Client: The target is a DUF5659 domain-containing protein from Clostridium: MKNTSKYYIIKNKDIATTIEVLTGQHPFMYPNKFEEGSFVYSFVNDEKFREIYDLVMDLLHKNANKK

The starting nanobody, numbered sequentially, is: QVQLVESGGGLVQAGGSLRLSCAASGRSISKYVMGWYRQAPGKQRELVAAISSGGRTLYGDFVKGRFTISRGNAKNTVYLQMNSLSVEDTAVYYCAAGHDDSGLFYLDNEGFMIYWGQGTQVTVSS

Backbone model:
């Protein structure tokens, strides 16, 4: 795991909730320093997380391109 | 899974230039934000440059127009052209990839990058 960030931060709440459900991880919430009143969501950046997050983002991009 | 492999580092005299390359495999980088970070001994890793999937760029303040990030999506590779190098640029340089869902300004925090390369040493001698 050297040279890999131990945690990954997701800004979007809906994506974070989806990743939480799919990975079984319970993220740690931090106040968002750029947007008062919102949060960011920190996950353990392990292999399962990376695989699932890539798949979720693939689906989101695919659906955004549909007519 | 994405693997990132940096190359092009080495020893260069002050005022010289280097071009770093980051070859990606496993997935296309076309939808990722890509970035370069550096870490000198005893210092925290810091953002050098980032490029969004759409081609927008952000540079660390210390770059002062000397470096240029670019992407070759057809070659699945990201580049860092480094000009006017000084001793202060001596560091290990890391390539990184993340999802382009938070915006470039968040990338000062390395926690917004999901994949990392092993790093390449750049040493600038006076």
């Amino acid at each position: 795991m050297k040279n890999t960030s131990k945690y990954y931060i997701i800004k979007n709440k809906d994506i974070a909730t989806t990743i939480e459900v799919l990975t079984g991880q319970h993220p740690f919430m931090y106040p968002n320093k750029f947007e008062e009143g919102s949060f960011v969501y920190s996950f353990v950046n392990d292999e399962k997380f990376r695989e699932i997050y890539d798949l979720v983002m693939d689906l989101l991009h695919k659906n955004a391109n549909k007519k | 899974q994405v693997q990132l492999v940096e190359s092009g580092g080495g020893l260069v005299q002050a005022g010289g230039s280097l071009r770093l390359s980051c070859a990606a495999s496993g997935r296309s980088i076309s939808k990722y934000v890509m970035g370069w970070y550096r870490q000198a001994p005893g210092k925290q890793r810091e953002l050098v440059a980032a490029i969004s999937s759409g081609g927008r760029t952000l540079y660390g303040d210390f770059v002062k127009g000397r470096f240029t990030i670019s992407r070759g999506n057809a070659k699945n590779t990201v580049y860092l052209q480094m000009n006017s190098l000084s001793v202060e640029d001596t560091a290990v340089y890391y390539c990184a990839a993340g999802h382009d869902d938070s915006g470039l300004f968040y990338l000062d925090n390395e926690g917004f990058m999901i994949y990392w390369g092993q790093g390449t040493q750049v040493t600038v001698s006076s």

Consultant: Every structure and outcome here comes from computation, not from an assay.

Client: The first design combines binder swaps His99→Arg, Phe105→Gly and Phe112→Tyr in CDR3. His99 touches target Tyr53, Asp54 and Met57, Phe105 grazes target Phe34, and Phe112 rests on target Ile9. True or false: this costs predicted binding.

Consultant: False; predicted binding improves, making this the reference for further swaps. Arg99 forms salt bridges with target Asp54 and Asp58, while Tyr112 and binder Asp100 reach target Lys11. Charge pairing probably helps, though this design cannot single out one swap.

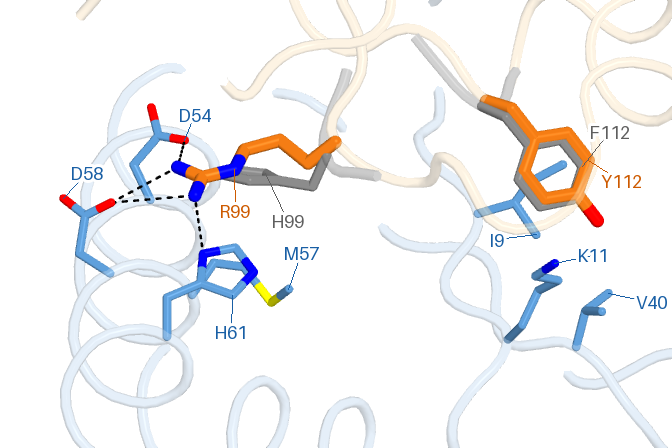
His99→Arg and Phe112→Tyr (old gray, new orange) beside target Ile9, Lys11, Asp54 and Asp58 (blue). In every panel, a dashed line is a polar contact in that particular model; the discussion ignores those that don't recur across predictions.

Client: In CDR1, Tyr32 starts out hydrogen-bonded to target Asp54. What would you expect from Tyr32→Lys?

Consultant: Expect much weaker binding, with no reliable pose. A nearby acid apparently isn't enough to favor lysine; perhaps the tyrosine ring supports the loop.

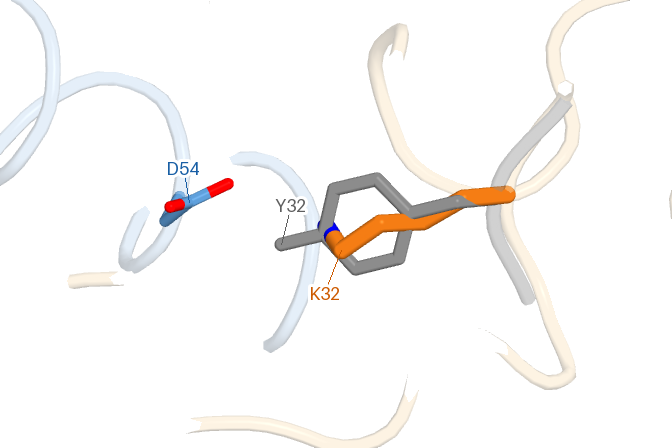
Tyr32→Lys overlaid on the reference pose, near target Asp54.

Client: Take Tyr32→His, Gly111→Phe and Ile114→Trp together. In CDR3, Gly111 pairs backbones with target Ile9, and Ile114 nestles among target Tyr8, Phe49, Arg50 and Tyr53. Does the modelled binder hold on as well?

Consultant: No, far less well, and its predicted placement is uncertain. Tryptophan may overfill that pocket, but any of the swaps could be responsible.

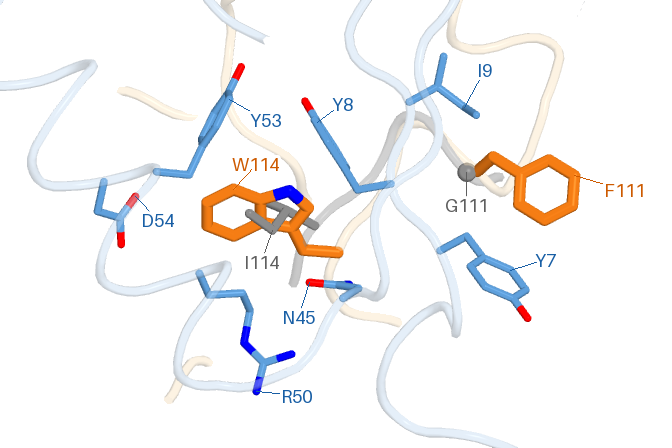
Ile114→Trp and Gly111→Phe with target Tyr8, Ile9, Arg50 and Tyr53.

Client: Does Gly111→Asp alone, at that backbone pairing with target Ile9, disrupt association?

Consultant: No, predicted association improves, and this becomes the reference. Aspartate keeps the pairing, lies against target Tyr7 and Ile9, and hydrogen-bonds to target Ser5. It likely uses strand surface that glycine leaves uncovered.

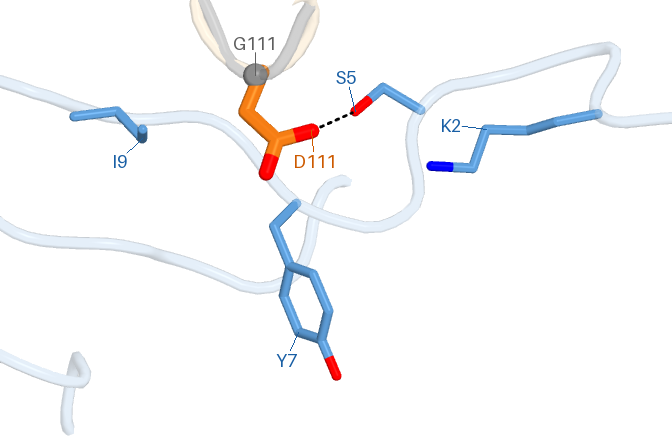
Gly111→Asp with target Ser5, Tyr7 and Ile9.

Client: CDR3's Tyr115 leans on target Arg50 and Asp54, hydrogen-bonding to the latter. Which way does affinity move with Tyr115→Gln?

Consultant: Sharply downward in the prediction, leaving no trustworthy pose. Glutamine can hydrogen-bond, but probably cannot replace a broad ring against the target's helix.

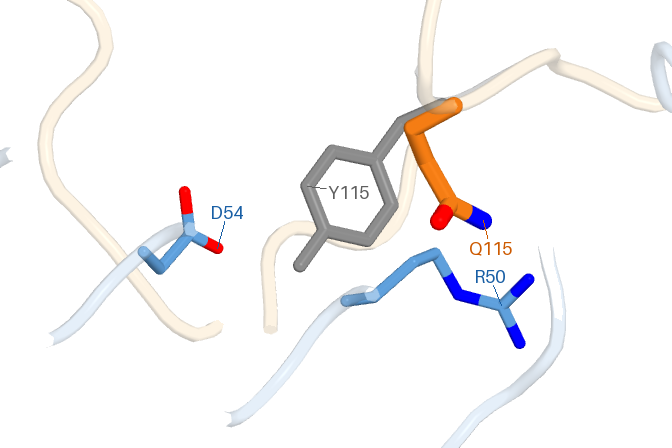
Tyr115→Gln overlaid on the reference pose, near target Arg50 and Asp54.

Client: CDR3's Asn109 only brushes target Ile9 and Tyr30. Any binding penalty from Asn109→Glu?

Consultant: None predicted, and no bonus, so Asn109 stays. Glutamate contacts target Ile9 and forms a salt bridge with target Lys33, while binder Tyr106 loses its hydrogen bond to target Asn32. These changes may cancel.

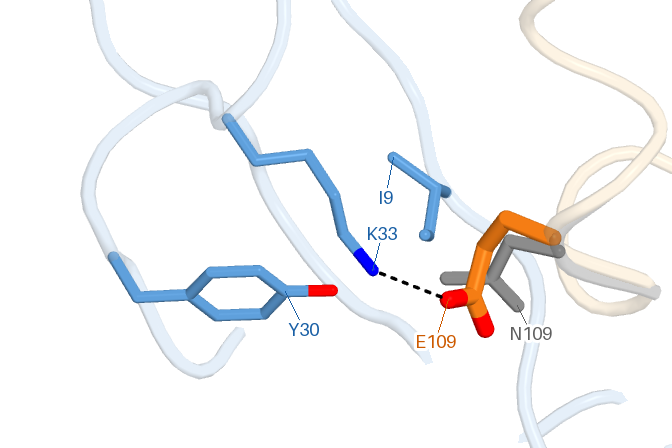
Asn109→Glu with target Ile9, Tyr30 and Lys33.

Client: Gly98, in CDR3, has no lasting target contact. True or false: Gly98→Ser costs predicted binding.

Consultant: False; the predicted gain is large, and this becomes the reference. Serine hydrogen-bonds to target Tyr8, and binder Glu110 and Met113 engage target Ser5, although Tyr32 and Asp111 each lose a hydrogen bond. A small polar group may settle the loop against the target.

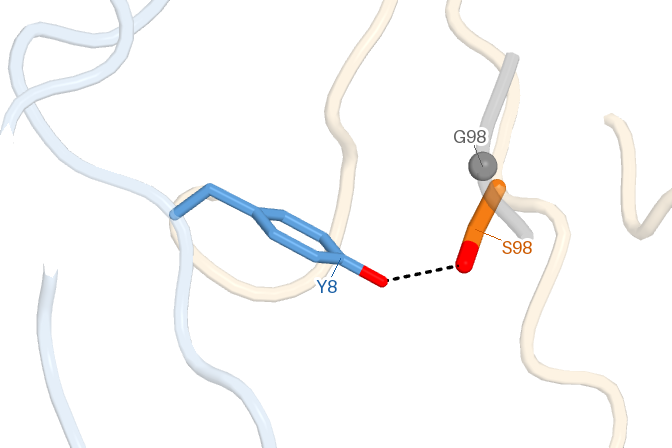
Gly98→Ser with target Tyr8.

Client: Ile114 occupies its largely aromatic pocket, with a backbone hydrogen bond to target Asn45. What would you expect from Ile114→Leu?

Consultant: Expect weaker binding. Leucine touches the same residues, but nearby contacts shift, and binder Met113 loses its backbone bond to target Ser5. Isoleucine's branching probably fits better.

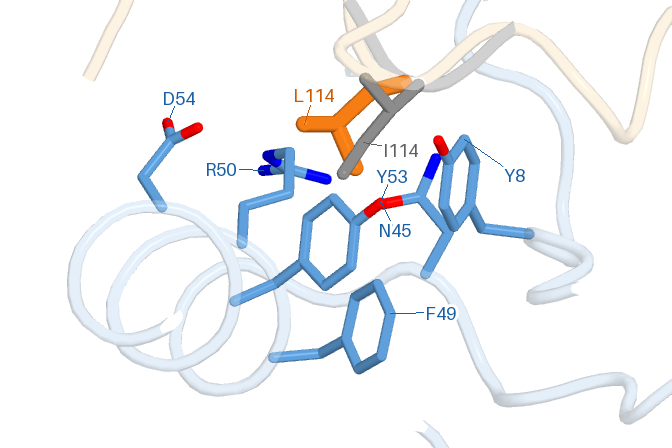
Ile114→Leu with target Tyr8, Phe49, Arg50 and Tyr53.

Client: Consider Asn109→Ser, Asp111→Asn and Ile114→Ala. Asn109 skims target Ile9, Asp111 lies on target Tyr7 and Ile9, and Ile114 fills the pocket. Is the predicted hold as good?

Consultant: No, it is predicted to be far poorer, without a dependable pose. Alanine plausibly leaves a cavity, though the other swaps may contribute.

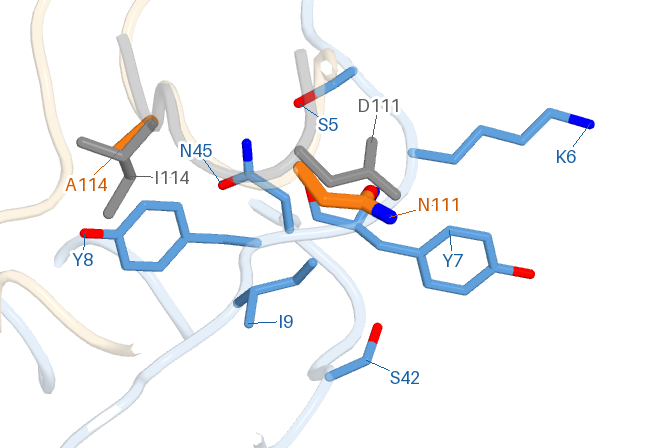
Asp111→Asn and Ile114→Ala overlaid on the reference pose, near target Tyr7, Tyr8, Ile9 and Asn45.

Client: Does Ile114→Pro, where the side chain fills the pocket and the backbone bonds to target Asn45, disrupt association?

Consultant: Yes, predicted association suffers severely, and no clear arrangement emerges. Proline restricts the backbone and lacks an amide hydrogen, so it may spoil both bonding and fit.

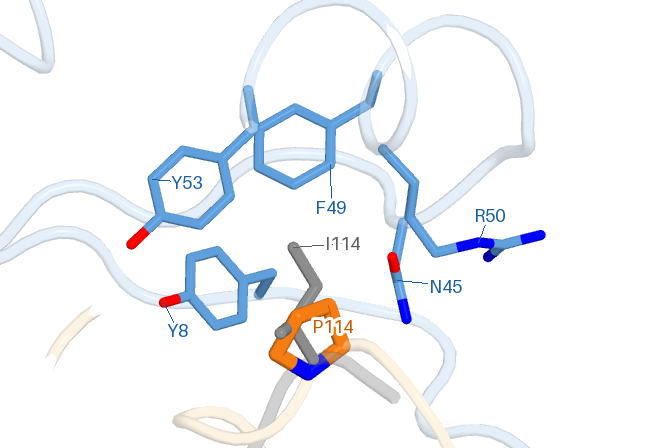
Ile114→Pro with target Tyr8, Asn45, Phe49 and Tyr53.

Client: Ser98 hydrogen-bonds to target Tyr8. Where does affinity go with Ser98→Asp?

Consultant: Predicted affinity stays about level, and the reference keeps serine. Aspartate preserves the bond and also presses against target Tyr8, suggesting that either compact polar group serves.

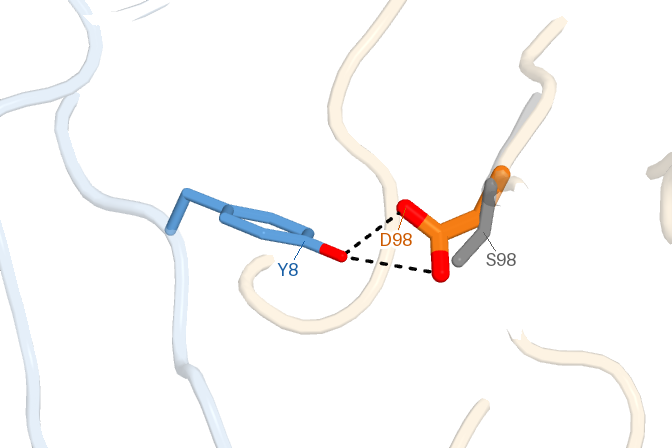
Ser98→Asp with target Tyr8.

Client: Any penalty from Ser98→Ile, at that same contact with target Tyr8?

Consultant: Yes, a heavy predicted penalty, with the binder's position unresolved. Isoleucine's branched, nonpolar side chain cannot make the hydrogen bond and may crowd the site.

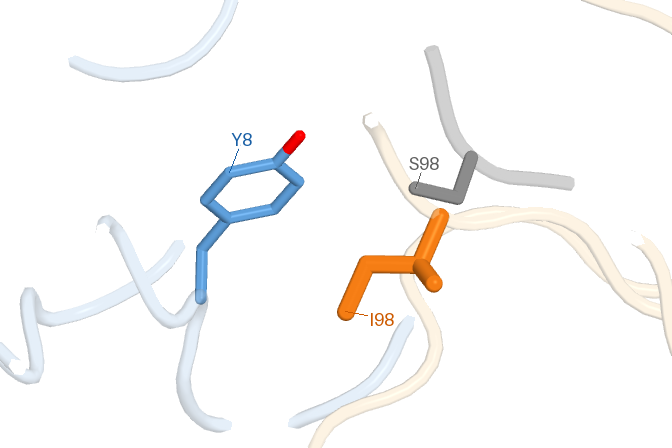
Ser98→Ile with target Tyr8.

Client: Gly105 hardly reaches target Phe34. True or false: Gly105→Phe, restoring the starting residue, costs predicted binding.

Consultant: True, predicted binding falls. The rings meet, but binder Arg27 loses its salt bridge to target Asp54, and Glu110 and Met113 lose contacts with target Ser5. Glycine may allow a more suitable loop shape.

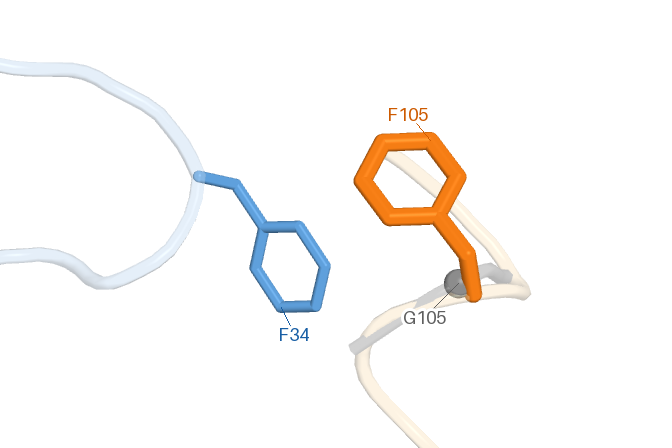
Gly105→Phe with target Phe34.

Client: What would you expect from Tyr115→Gly, where the ring lies against target Arg50 and Asp54?

Consultant: Expect far weaker binding, with no credible pose. Glycine removes both ring and hydroxyl, which, alongside the glutamine result, suggests that tyrosine anchors the binder here.

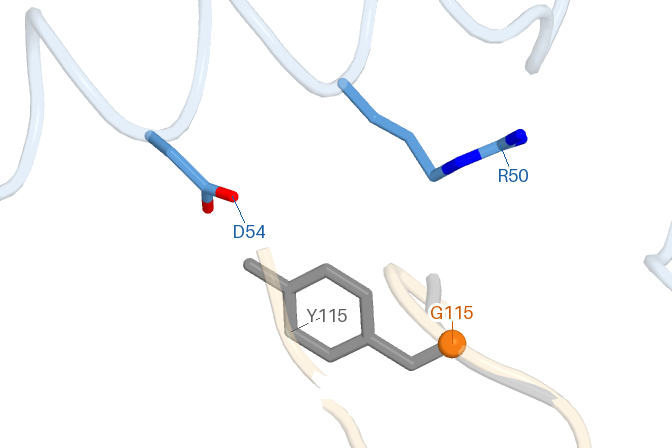
Tyr115→Gly overlaid on the reference pose, near target Arg50 and Asp54.

Client: CDR3's Ser102 hydrogen-bonds to target Lys11. Does the Ser102→Trp design hold on as well in the model?

Consultant: No, its predicted hold is weaker. Tryptophan hydrogen-bonds to target Tyr8 and covers target Ile9 and Lys11, but binder Asp100 and Tyr106 lose their contacts with that lysine. Its bulk seems to displace useful partners.

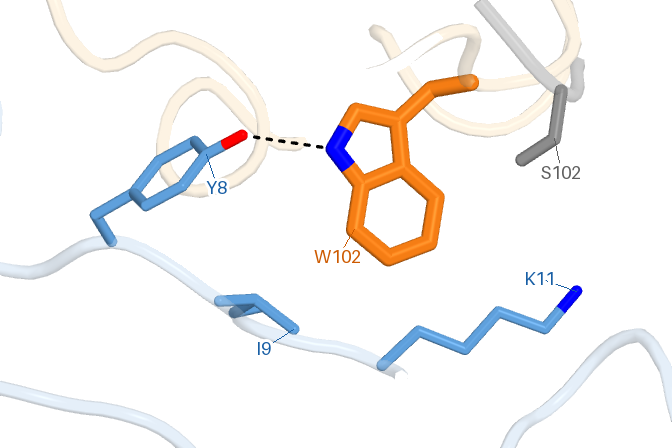
Ser102→Trp with target Tyr8, Ile9 and Lys11, the reference overlaid on the new pose.

Client: Tyr112 spans target Ile9 and Lys11. Does Tyr112→Ile disrupt association?

Consultant: Yes, badly, according to the prediction, which offers no firm pose. A shorter, branched side chain probably cannot cover that surface as a flat ring does.

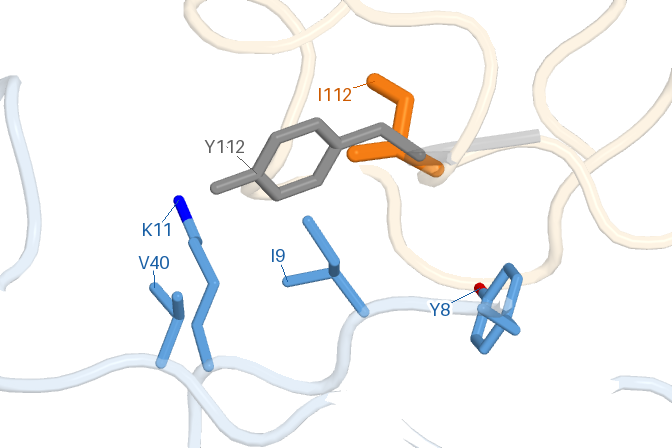
Tyr112→Ile with target Ile9, Lys11 and Val40.

Client: CDR3's Glu110 rests against target Ser5. Which way does affinity move with Glu110→Leu?

Consultant: Predicted affinity drops steeply. Leucine scarcely meets that serine, and binder framework residues Arg45 and Tyr94 lose contacts with target Asn3. Hydrogen bonds appear elsewhere, however, so the contacts don't fully explain so large a fall.

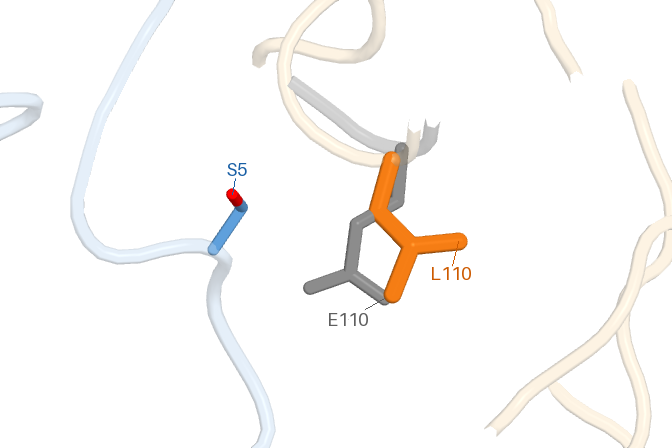
Glu110→Leu with target Ser5.

Client: CDR1's Arg27 and CDR3's Arg99 both pair with target Asp54 and Asp58, while Tyr112 covers target Ile9 and Lys11. Any penalty from combining Arg27→Glu, Arg99→Glu and Tyr112→His?

Consultant: Yes, a large predicted one, and the pose is unreliable. Glutamates facing an acidic helix are likely repelled, though histidine's share cannot be separated out.

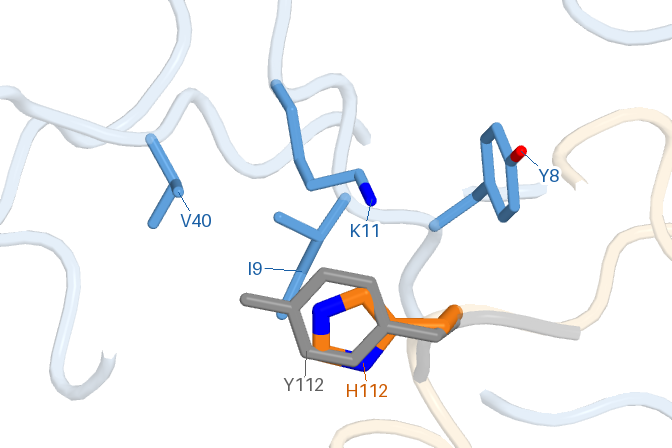
Tyr112→His overlaid on the reference pose, near target Ile9, Lys11 and Val40.

Client: True or false: Gly105→Tyr, where glycine just grazes target Phe34, costs predicted binding.

Consultant: True, predicted binding weakens. Tyrosine settles on target Phe34, while binder Gln1 loses a backbone hydrogen bond to target Asp54. As with phenylalanine, ring contact may not repay the lost flexibility.

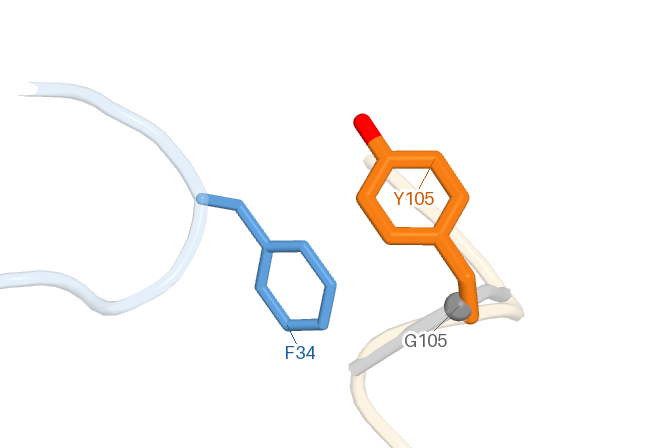
Gly105→Tyr with target Phe34.

Client: Which design ranks highest overall?

Consultant: The one carrying Gly98→Ser, His99→Arg, Phe105→Gly, Gly111→Asp and Phe112→Tyr. It has a confidently modelled interface and is predicted to bind far better than the start: QVQLVESGGGLVQAGGSLRLSCAASGRSISKYVMGWYRQAPGKQRELVAAISSGGRTLYGDFVKGRFTISRGNAKNTVYLQMNSLSVEDTAVYYCAASRDDSGLGYLDNEDYMIYWGQGTQVTVSS

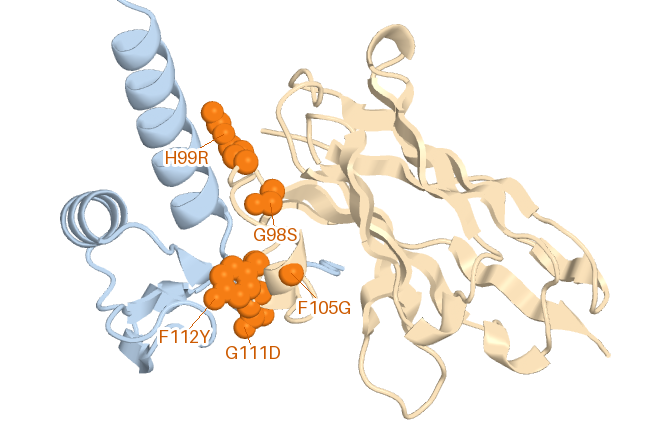
The final complex, with the target pale blue, the binder pale orange and side chains that differ from the start as orange spheres.

Client: What does this target want from a binder?

Consultant: The predictions favor a CDR3 that fits both strand and helix. Against the helix, they favor isoleucine at binder position 114, among target Tyr8, Phe49, Arg50 and Tyr53, and tyrosine at 115. Arginines at 27 and 99 appear to suit target Asp54 and Asp58, though that evidence comes from combined swaps.

Along the strand and its flanking loops, they favor a small hydrogen-bonding residue at 98 for target Tyr8, glutamate at 110, aspartate at 111 with its backbone paired to target Ile9, and tyrosine at 112.

They disfavor bulky rings at 102 and 105, lysine at 32, branched nonpolar residues at 98, 110 and 112, and even modest reshaping at 114. An added contact seems to help only when it outweighs what it disturbs elsewhere.